Q: How does a small protein grip a surface where hydrophobic side chains lie among lysines, arginines and glutamates? It has to cover the oily parts without stranding charges away from water. Here that surface belongs to an ABM domain-containing protein from Aspergillus.

The target sequence is: MSSDAIYNIVKLVPKPGKYDEVVEAFAALAKHIETHEPKTQIYFAIRPEGTDELIIVEKYTDAANLKEHALTQEFKNFSRRLAPCLAQPPEMKRSKFLTGFDGRSKI

The starting minibinder, 83 residues long, is: NNNAFGEKELKGLSPEELKQQILLIAKMFYQILKLADIPEKEGDSPREKRKKRIARTLRILIRQLEKGEITPQVANARLAAVL

Predicted structure:
């Protein structure tokens, strides 16, 4: 594992009535990434209990991986679909690994 | 289509609403590219230099739109050209 890895934590807050559309847009993008962007190591969304928010957890091999991902047509499509659905700008926190583990042995 | 948002999406949006949606997209892309912003290394490839130019272009577009130096309609077209 390179010390160059980039984590990104994203908070999305959908407008009322747009939660399912945001989830669907993310799911389509995540499916594409899983198949076609193998350098992207983590890419999922979770819902804080009791909210209608999404927290997205992302891990890229390095800065080049992140930049290439951001310039794909699929990410552009996702961004255009997402913009009218959000109540506020995404909150994003670029992060470096600090401690712990983010993968476990198979099984 | 030479715009980030088409004519149908513009119908029913005020100029301020369109401005906010454009800023949302532009800031999202800028922030992602900026998150990878490491000082230029000697020998950066042409591809890496293009990516850095896109980030700088987005930063400028955001500033111009926030300051009212360009209209939301102009910003819409410029965002599409960058993306």
């Amino acid at each position: 594992m390179s010390s160059d890895a980039i984590y990104n934590i994203v908070k999305l807050v959908p407008k009322p009535g747009k939660y399912d559309e945001v989830v669907e847009a993310f799911a389509a993008l995540a499916k594409h990434i899983e198949t076609h962007e193998p350098k992207t190591q983590i890419y999922f969304a979770i819902r804080p209990e009791g909210t209608d928010e999404l927290i997205i957890v992302e891990k890229y091999t390095d800065a080049a991986n992140l930049k290439e991902h951001a310039l794909t047509q699929e990410f552009k499509n996702f961004s255009r679909r997402l913009a009218p659905c959000l109540a506020q700008p995404p909150e994003m926190k670029r992060s470096k690994f600090l401690t712990g583990f983010d993968g476990r042995s198979k099984i | 289509n030479n715009n980030a948002f088409g004519e149908k999406e513009l119908k029913g949006l005020s100029p301020e609403e369109l401005k906010q949606q454009i800023l949302l997209i532009a800031k999202m892309f800028y922030q992602i590219l900026k998150l990878a912003d490491i000082p230029e290394k000697e020998g950066d490839s042409p591809r890496e230099k293009r990516k850095k130019r896109i980030a700088r272009t987005l930063r400028i577009l955001i500033r111009q739109l926030e300051k009212g130096e360009i209209t939301p309609q102009v910003a819409n077209a410029r965002l599409a050209a960058v993306l």

A: The binder lays its first helix across the target's L66, F75, A83 and M92, while its second helix meets the target's K67, E68 and L71. However believable, all these structures and effects on binding are computed, not measured. Each variant is compared with the reference, the best design so far.

Q: What does F29D/L33H do in the first helix?

A: It is inferior to the starting design by the score. The binder's F29 originally rests against the target's F75, K76 and S79, and its L33 against the target's K67. The variant cannot be placed reliably, so its contacts are unknown. Making both hydrophobic positions polar probably costs too much packing.

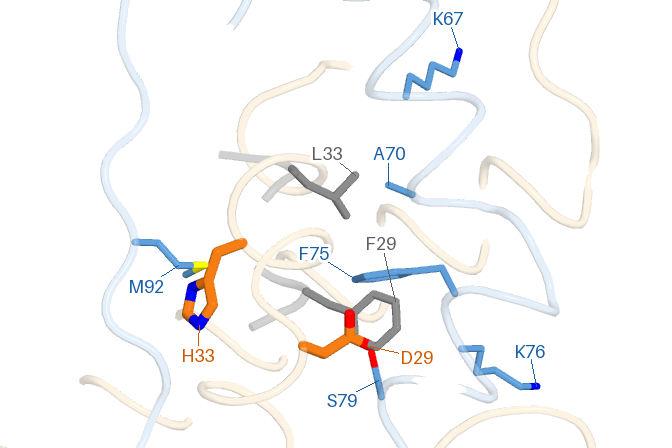
F29D/L33H near the target's K67, F75, K76 and S79, with old side chains gray, new ones orange and target residues blue. Dashes in these pictures mark polar contacts in a single prediction; the text follows the consensus of the predictions, so the two can differ.

Q: And F29Q/A36D, on the same helix?

A: The score is about level, so the reference stays. Q29 keeps the target's F75 and hydrogen-bonds to its A70 backbone, but leaves K76 and S79. D36 trades packing on the target's L66 for a salt bridge to K67. Neighboring residues lose contacts with the target's M92 and R94, so gains and losses may cancel.

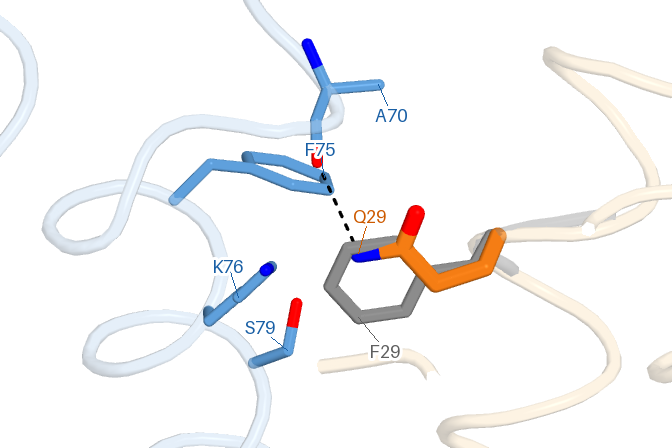
F29Q beside the target's A70, F75, K76 and S79.

Q: What about two loop mutations, I38K/L83R?

A: This pair is inferior by the score. In the reference, I38 only grazes the target's R94, while the binder's L83 lies against the target's K76 and forms a backbone hydrogen bond with it. No dependable pose emerges for the variant, although adding positive charges near positive target residues plausibly causes repulsion.

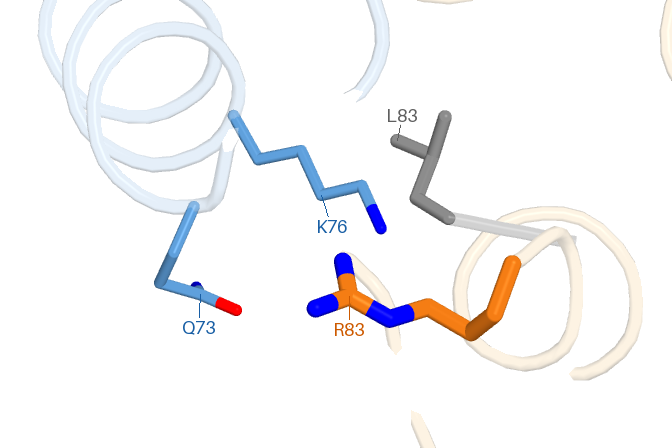
L83R, overlaid on the earlier design's pose, near the target's Q73 and K76.

Q: How does L24I, in the first helix, fare?

A: It is far superior by the score and becomes the reference. Isoleucine retains leucine's contacts with the target's A83, L86 and P89 and adds Q88. Branching closer to the backbone may fit this nook better. Elsewhere, the binder's E9 gains a salt bridge to the target's R80, and its Q31 a hydrogen bond to the target's P90 backbone.

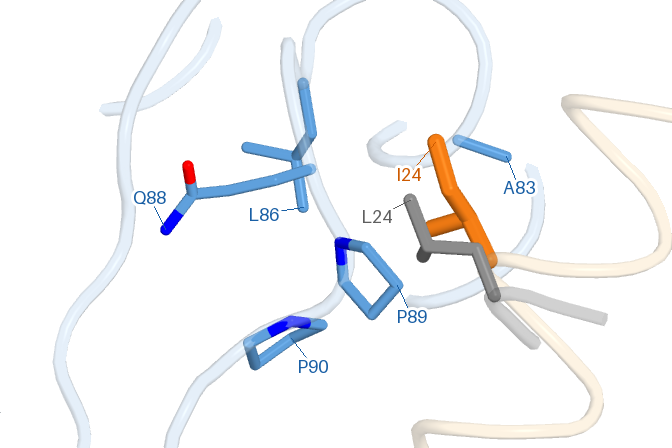
L24I among the target's A83, L86, Q88 and P89.

Q: What happens with E9I/I38Y in the loops?

A: The score hardly moves, and neither is kept. I9 gives up the salt bridge to the target's R80, and position 38 finds no lasting partner with either side chain. The bridge may be dispensable, or offset by added packing on the target's L71 and K76.

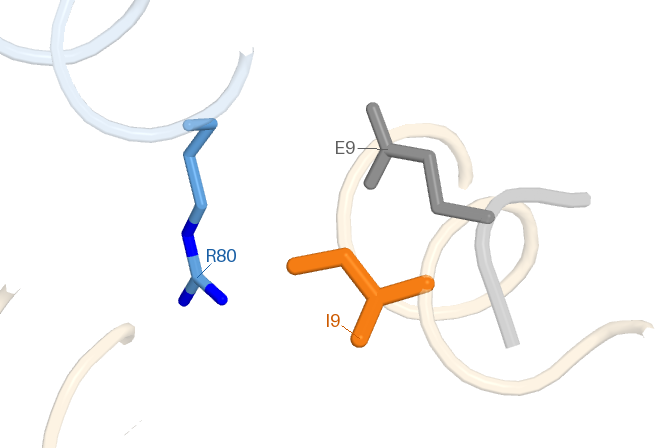
E9I next to the target's R80.

Q: And I32Y/K51F, spanning the first two helices?

A: By the score it is superior, and both mutations carry forward. Y32 keeps isoleucine's contacts with the target's L66, A70, F75 and M92 and adds a hydrogen bond to its E58. F51 touches the target's K67 and L71, as lysine does, but removes a positive charge beside K67. Either mutation could be responsible.

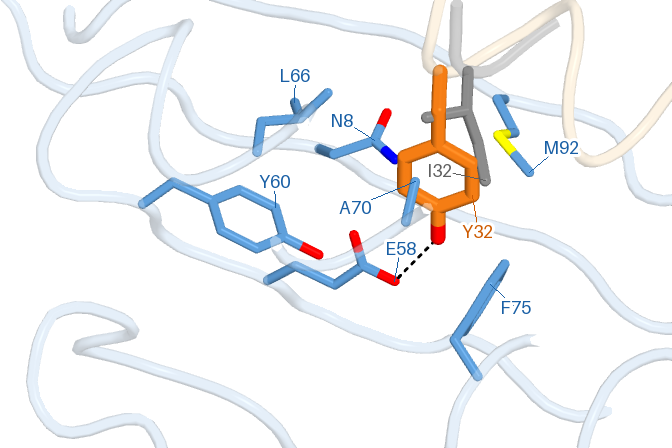
I32Y amid the target's E58, L66, A70, F75 and M92.

Q: What does R47K do in the second helix?

A: It roughly ties with the reference, so arginine stays. Both side chains lie against the target's E68 and form a salt bridge with it, suggesting that either positive group serves.

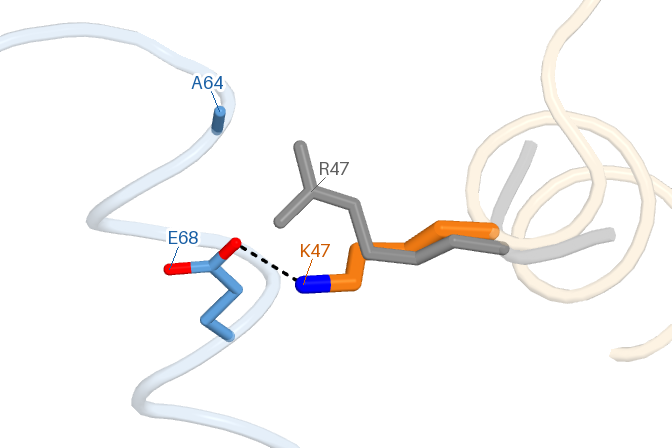
R47K by the target's A64 and E68.

Q: How about I25M/L83Y, in the first helix and at the chain's end?

A: The score is essentially unchanged, as is the reference. M25 holds the target's S79 and R80 but loses its A83. The binder's Y83 keeps the target's K76 and also reaches L71, while the salt bridge to the target's E68 disappears. Contacts seem to be exchanged without net benefit.

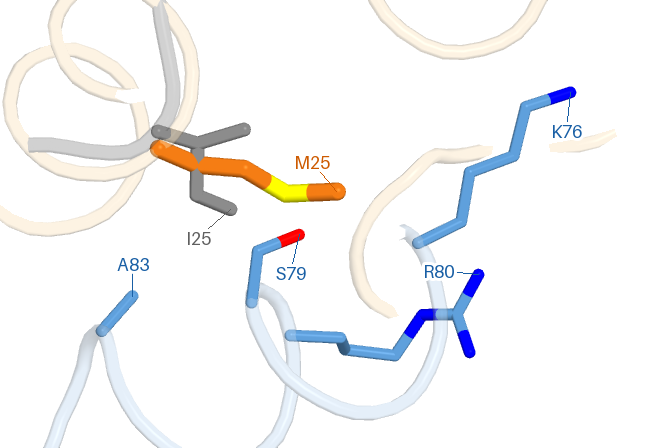
I25M facing the target's S79, R80 and A83.

Q: And F5V, in the binder's opening loop?

A: It scores about the same and is set aside. F5 only brushes the target's R80 and A83 in this reference, and valine makes no persistent contact, so there is apparently little to lose.

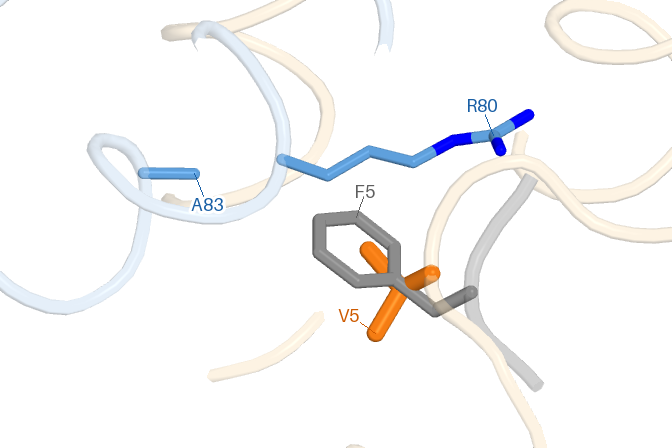
F5V with the target's R80 and A83.

Q: What comes of L33F/L35D in the first helix?

A: The variant is superior by the score and takes over as reference. Where L33 meets only the target's K67, the larger F33 also covers A70 and L71. L35 simply leans on the target's R94, whereas D35 forms salt bridges with both K67 and R94. Broader packing and charge pairing are both plausible causes, and this variant cannot separate them.

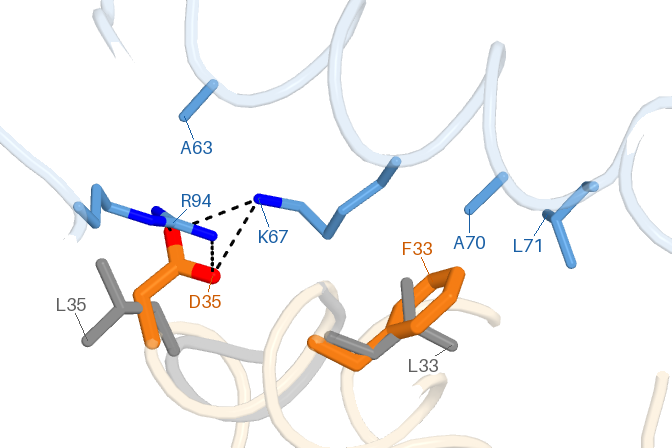
L33F/L35D alongside the target's K67, A70, L71 and R94.

Q: What about F5E/Y32I, which alters the loop and returns isoleucine to the first helix?

A: This is superior by the score, and both are adopted. F5, which in this reference lies on the target's K76 and R80, gives way to a glutamate with no stable contact. I32 loses the hydrogen bond to the target's E58, keeps the hydrophobic contacts and adds the target's K67. The contacts do not clearly explain the gain, but tyrosine's hydrogen bond appears unnecessary.

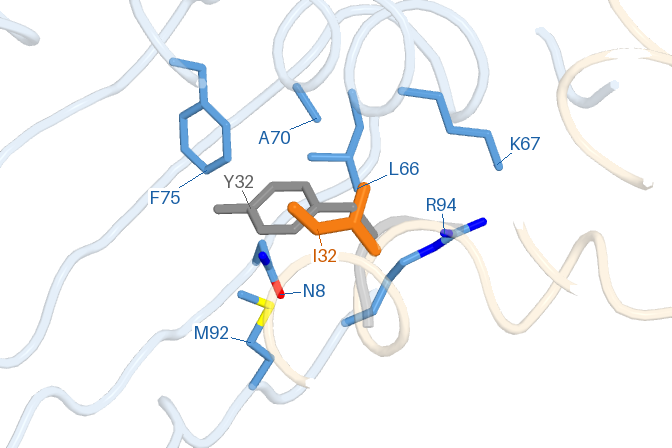
Y32I surrounded by the target's L66, K67, A70, F75 and M92.

Q: And Q21A/A36S, toward opposite ends of the first helix?

A: The score stays comparable, and the reference stands. A21 loses most of glutamine's contact with the target's A83 and P84, while S36 turns a faint touch on the target's K67 into a hydrogen bond. The effects may be small or may balance.

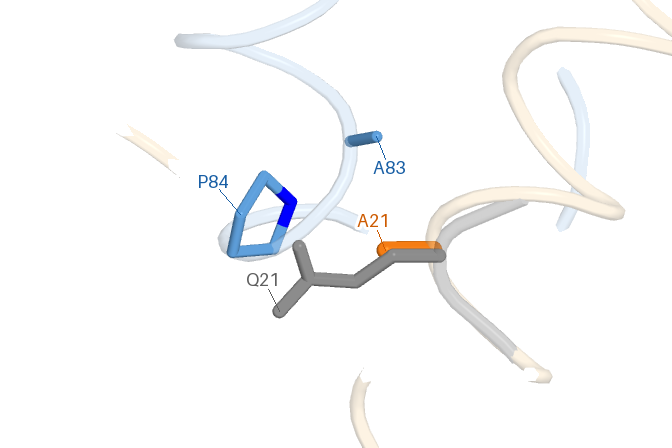
Q21A near the target's A83 and P84.

Q: How does M28H/F33I do, within that helix?

A: It is far inferior by the score. H28 retains the target's F75 and P90 but loses S79, and I33 retains the target's K67 but loses L71. A polar, rigid histidine may suit this hydrophobic surface less than flexible methionine, and isoleucine lacks phenylalanine's reach. Their separate costs are unknown.

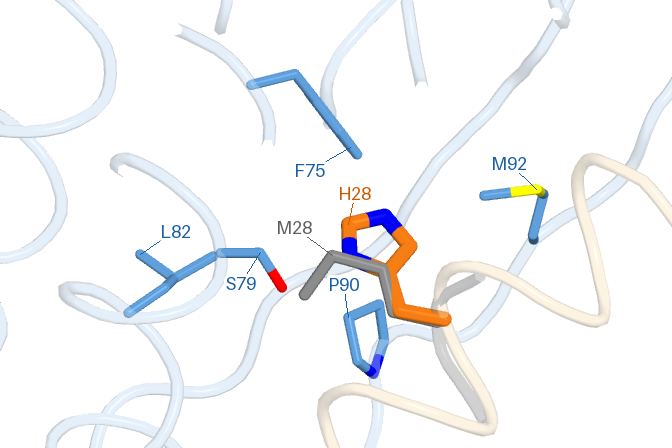
M28H among the target's F75, S79, P90 and M92.

Q: What about Q31I/F33L, also in the first helix?

A: The pair comes out inferior by the score. Position 31 contacts the target's M92 with either side chain, whereas L33 keeps the target's K67 and drops L71. That points toward the missing ring, though losing glutamine's polar group could also matter.

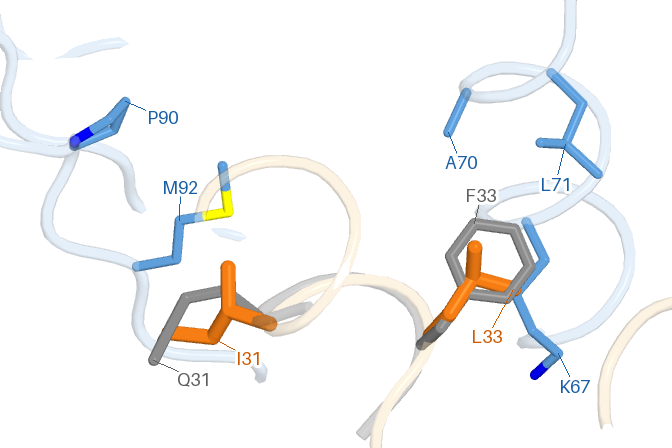
Q31I/F33L beside the target's K67, L71 and M92.

Q: And I24S/D35Y, along the same helix?

A: By the score it is inferior, so the reference holds. I24 spans the target's A83, L86, Q88 and P89, but the small serine scarcely reaches A83. Y35 rests on the target's R94 without aspartate's salt bridges to K67 and R94. Either loss could weaken predicted binding.

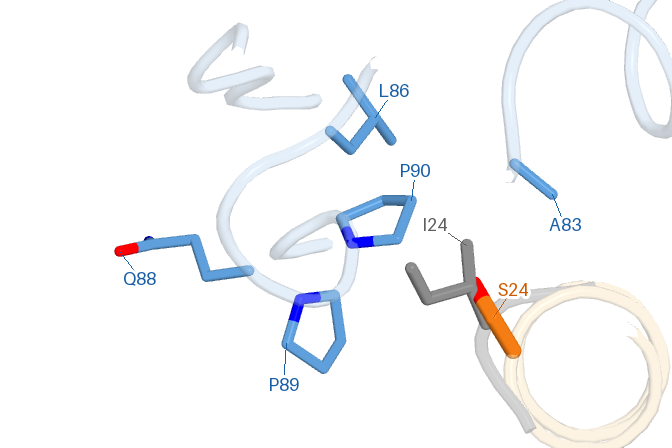
I24S with the target's A83, L86, Q88 and P89.

Q: What does I22V/A36L do there?

A: It is about even by the score and is not retained. V22 loses a marginal touch on the target's R80, and L36 settles against the target's K67, which alanine only skims. Position 36 seems tolerant, since variants carrying aspartate or serine there also tie.

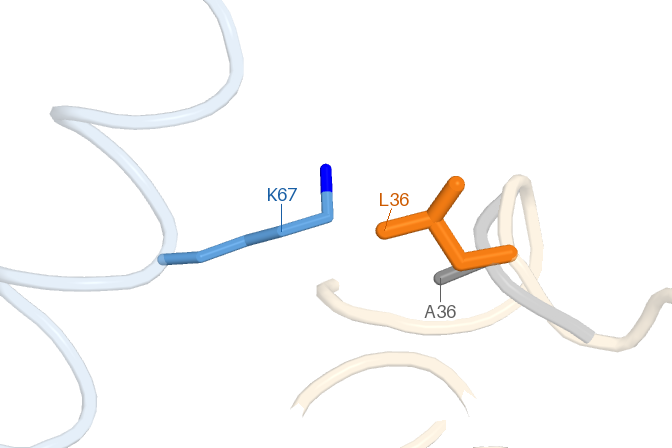
A36L next to the target's K67.

Q: Which design is best overall?

A: The one carrying F5E/L24I/L33F/L35D/K51F. It is far superior to the start by the score, and its interface is predicted with confidence.

Its sequence is: NNNAEGEKELKGLSPEELKQQILIIAKMFYQIFKDADIPEKEGDSPREKRFKRIARTLRILIRQLEKGEITPQVANARLAAVL

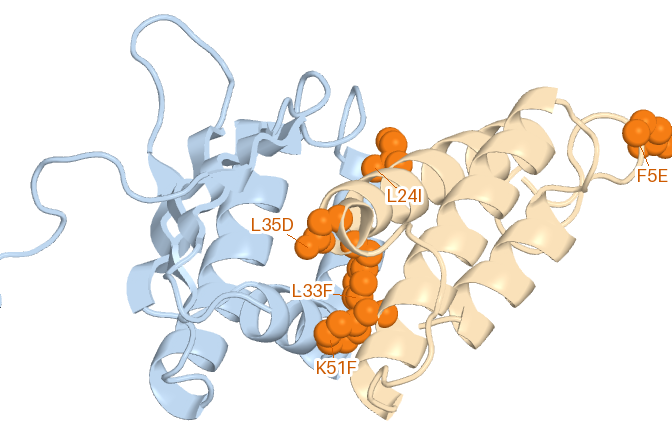
The whole final complex, with the target pale blue, the binder pale orange and side chains that differ from the start as orange spheres.

Q: So what does this target want from a binder?

A: The predictions favor a hydrophobic face on the first helix. The clearest preference is isoleucine at binder position 24, against the target's A83, L86, Q88 and P89. The binder's I25, M28, F29 and I32 continue that face across the target's S79, F75 and M92. Phenylalanines at 33 and 51 cover the target's K67 and L71, although their support comes only from paired mutations.

Around this core, the predictions favor complementary charge: aspartate at binder position 35 for the target's K67 and R94, again from paired evidence, and arginine or lysine at 47 for the target's E68. They argue against small or polar replacements in the core, though glutamine at 29 is tolerated in one pairing. They also disfavor variants that drop the ring at 33 or add positive charge at both 38 and 83.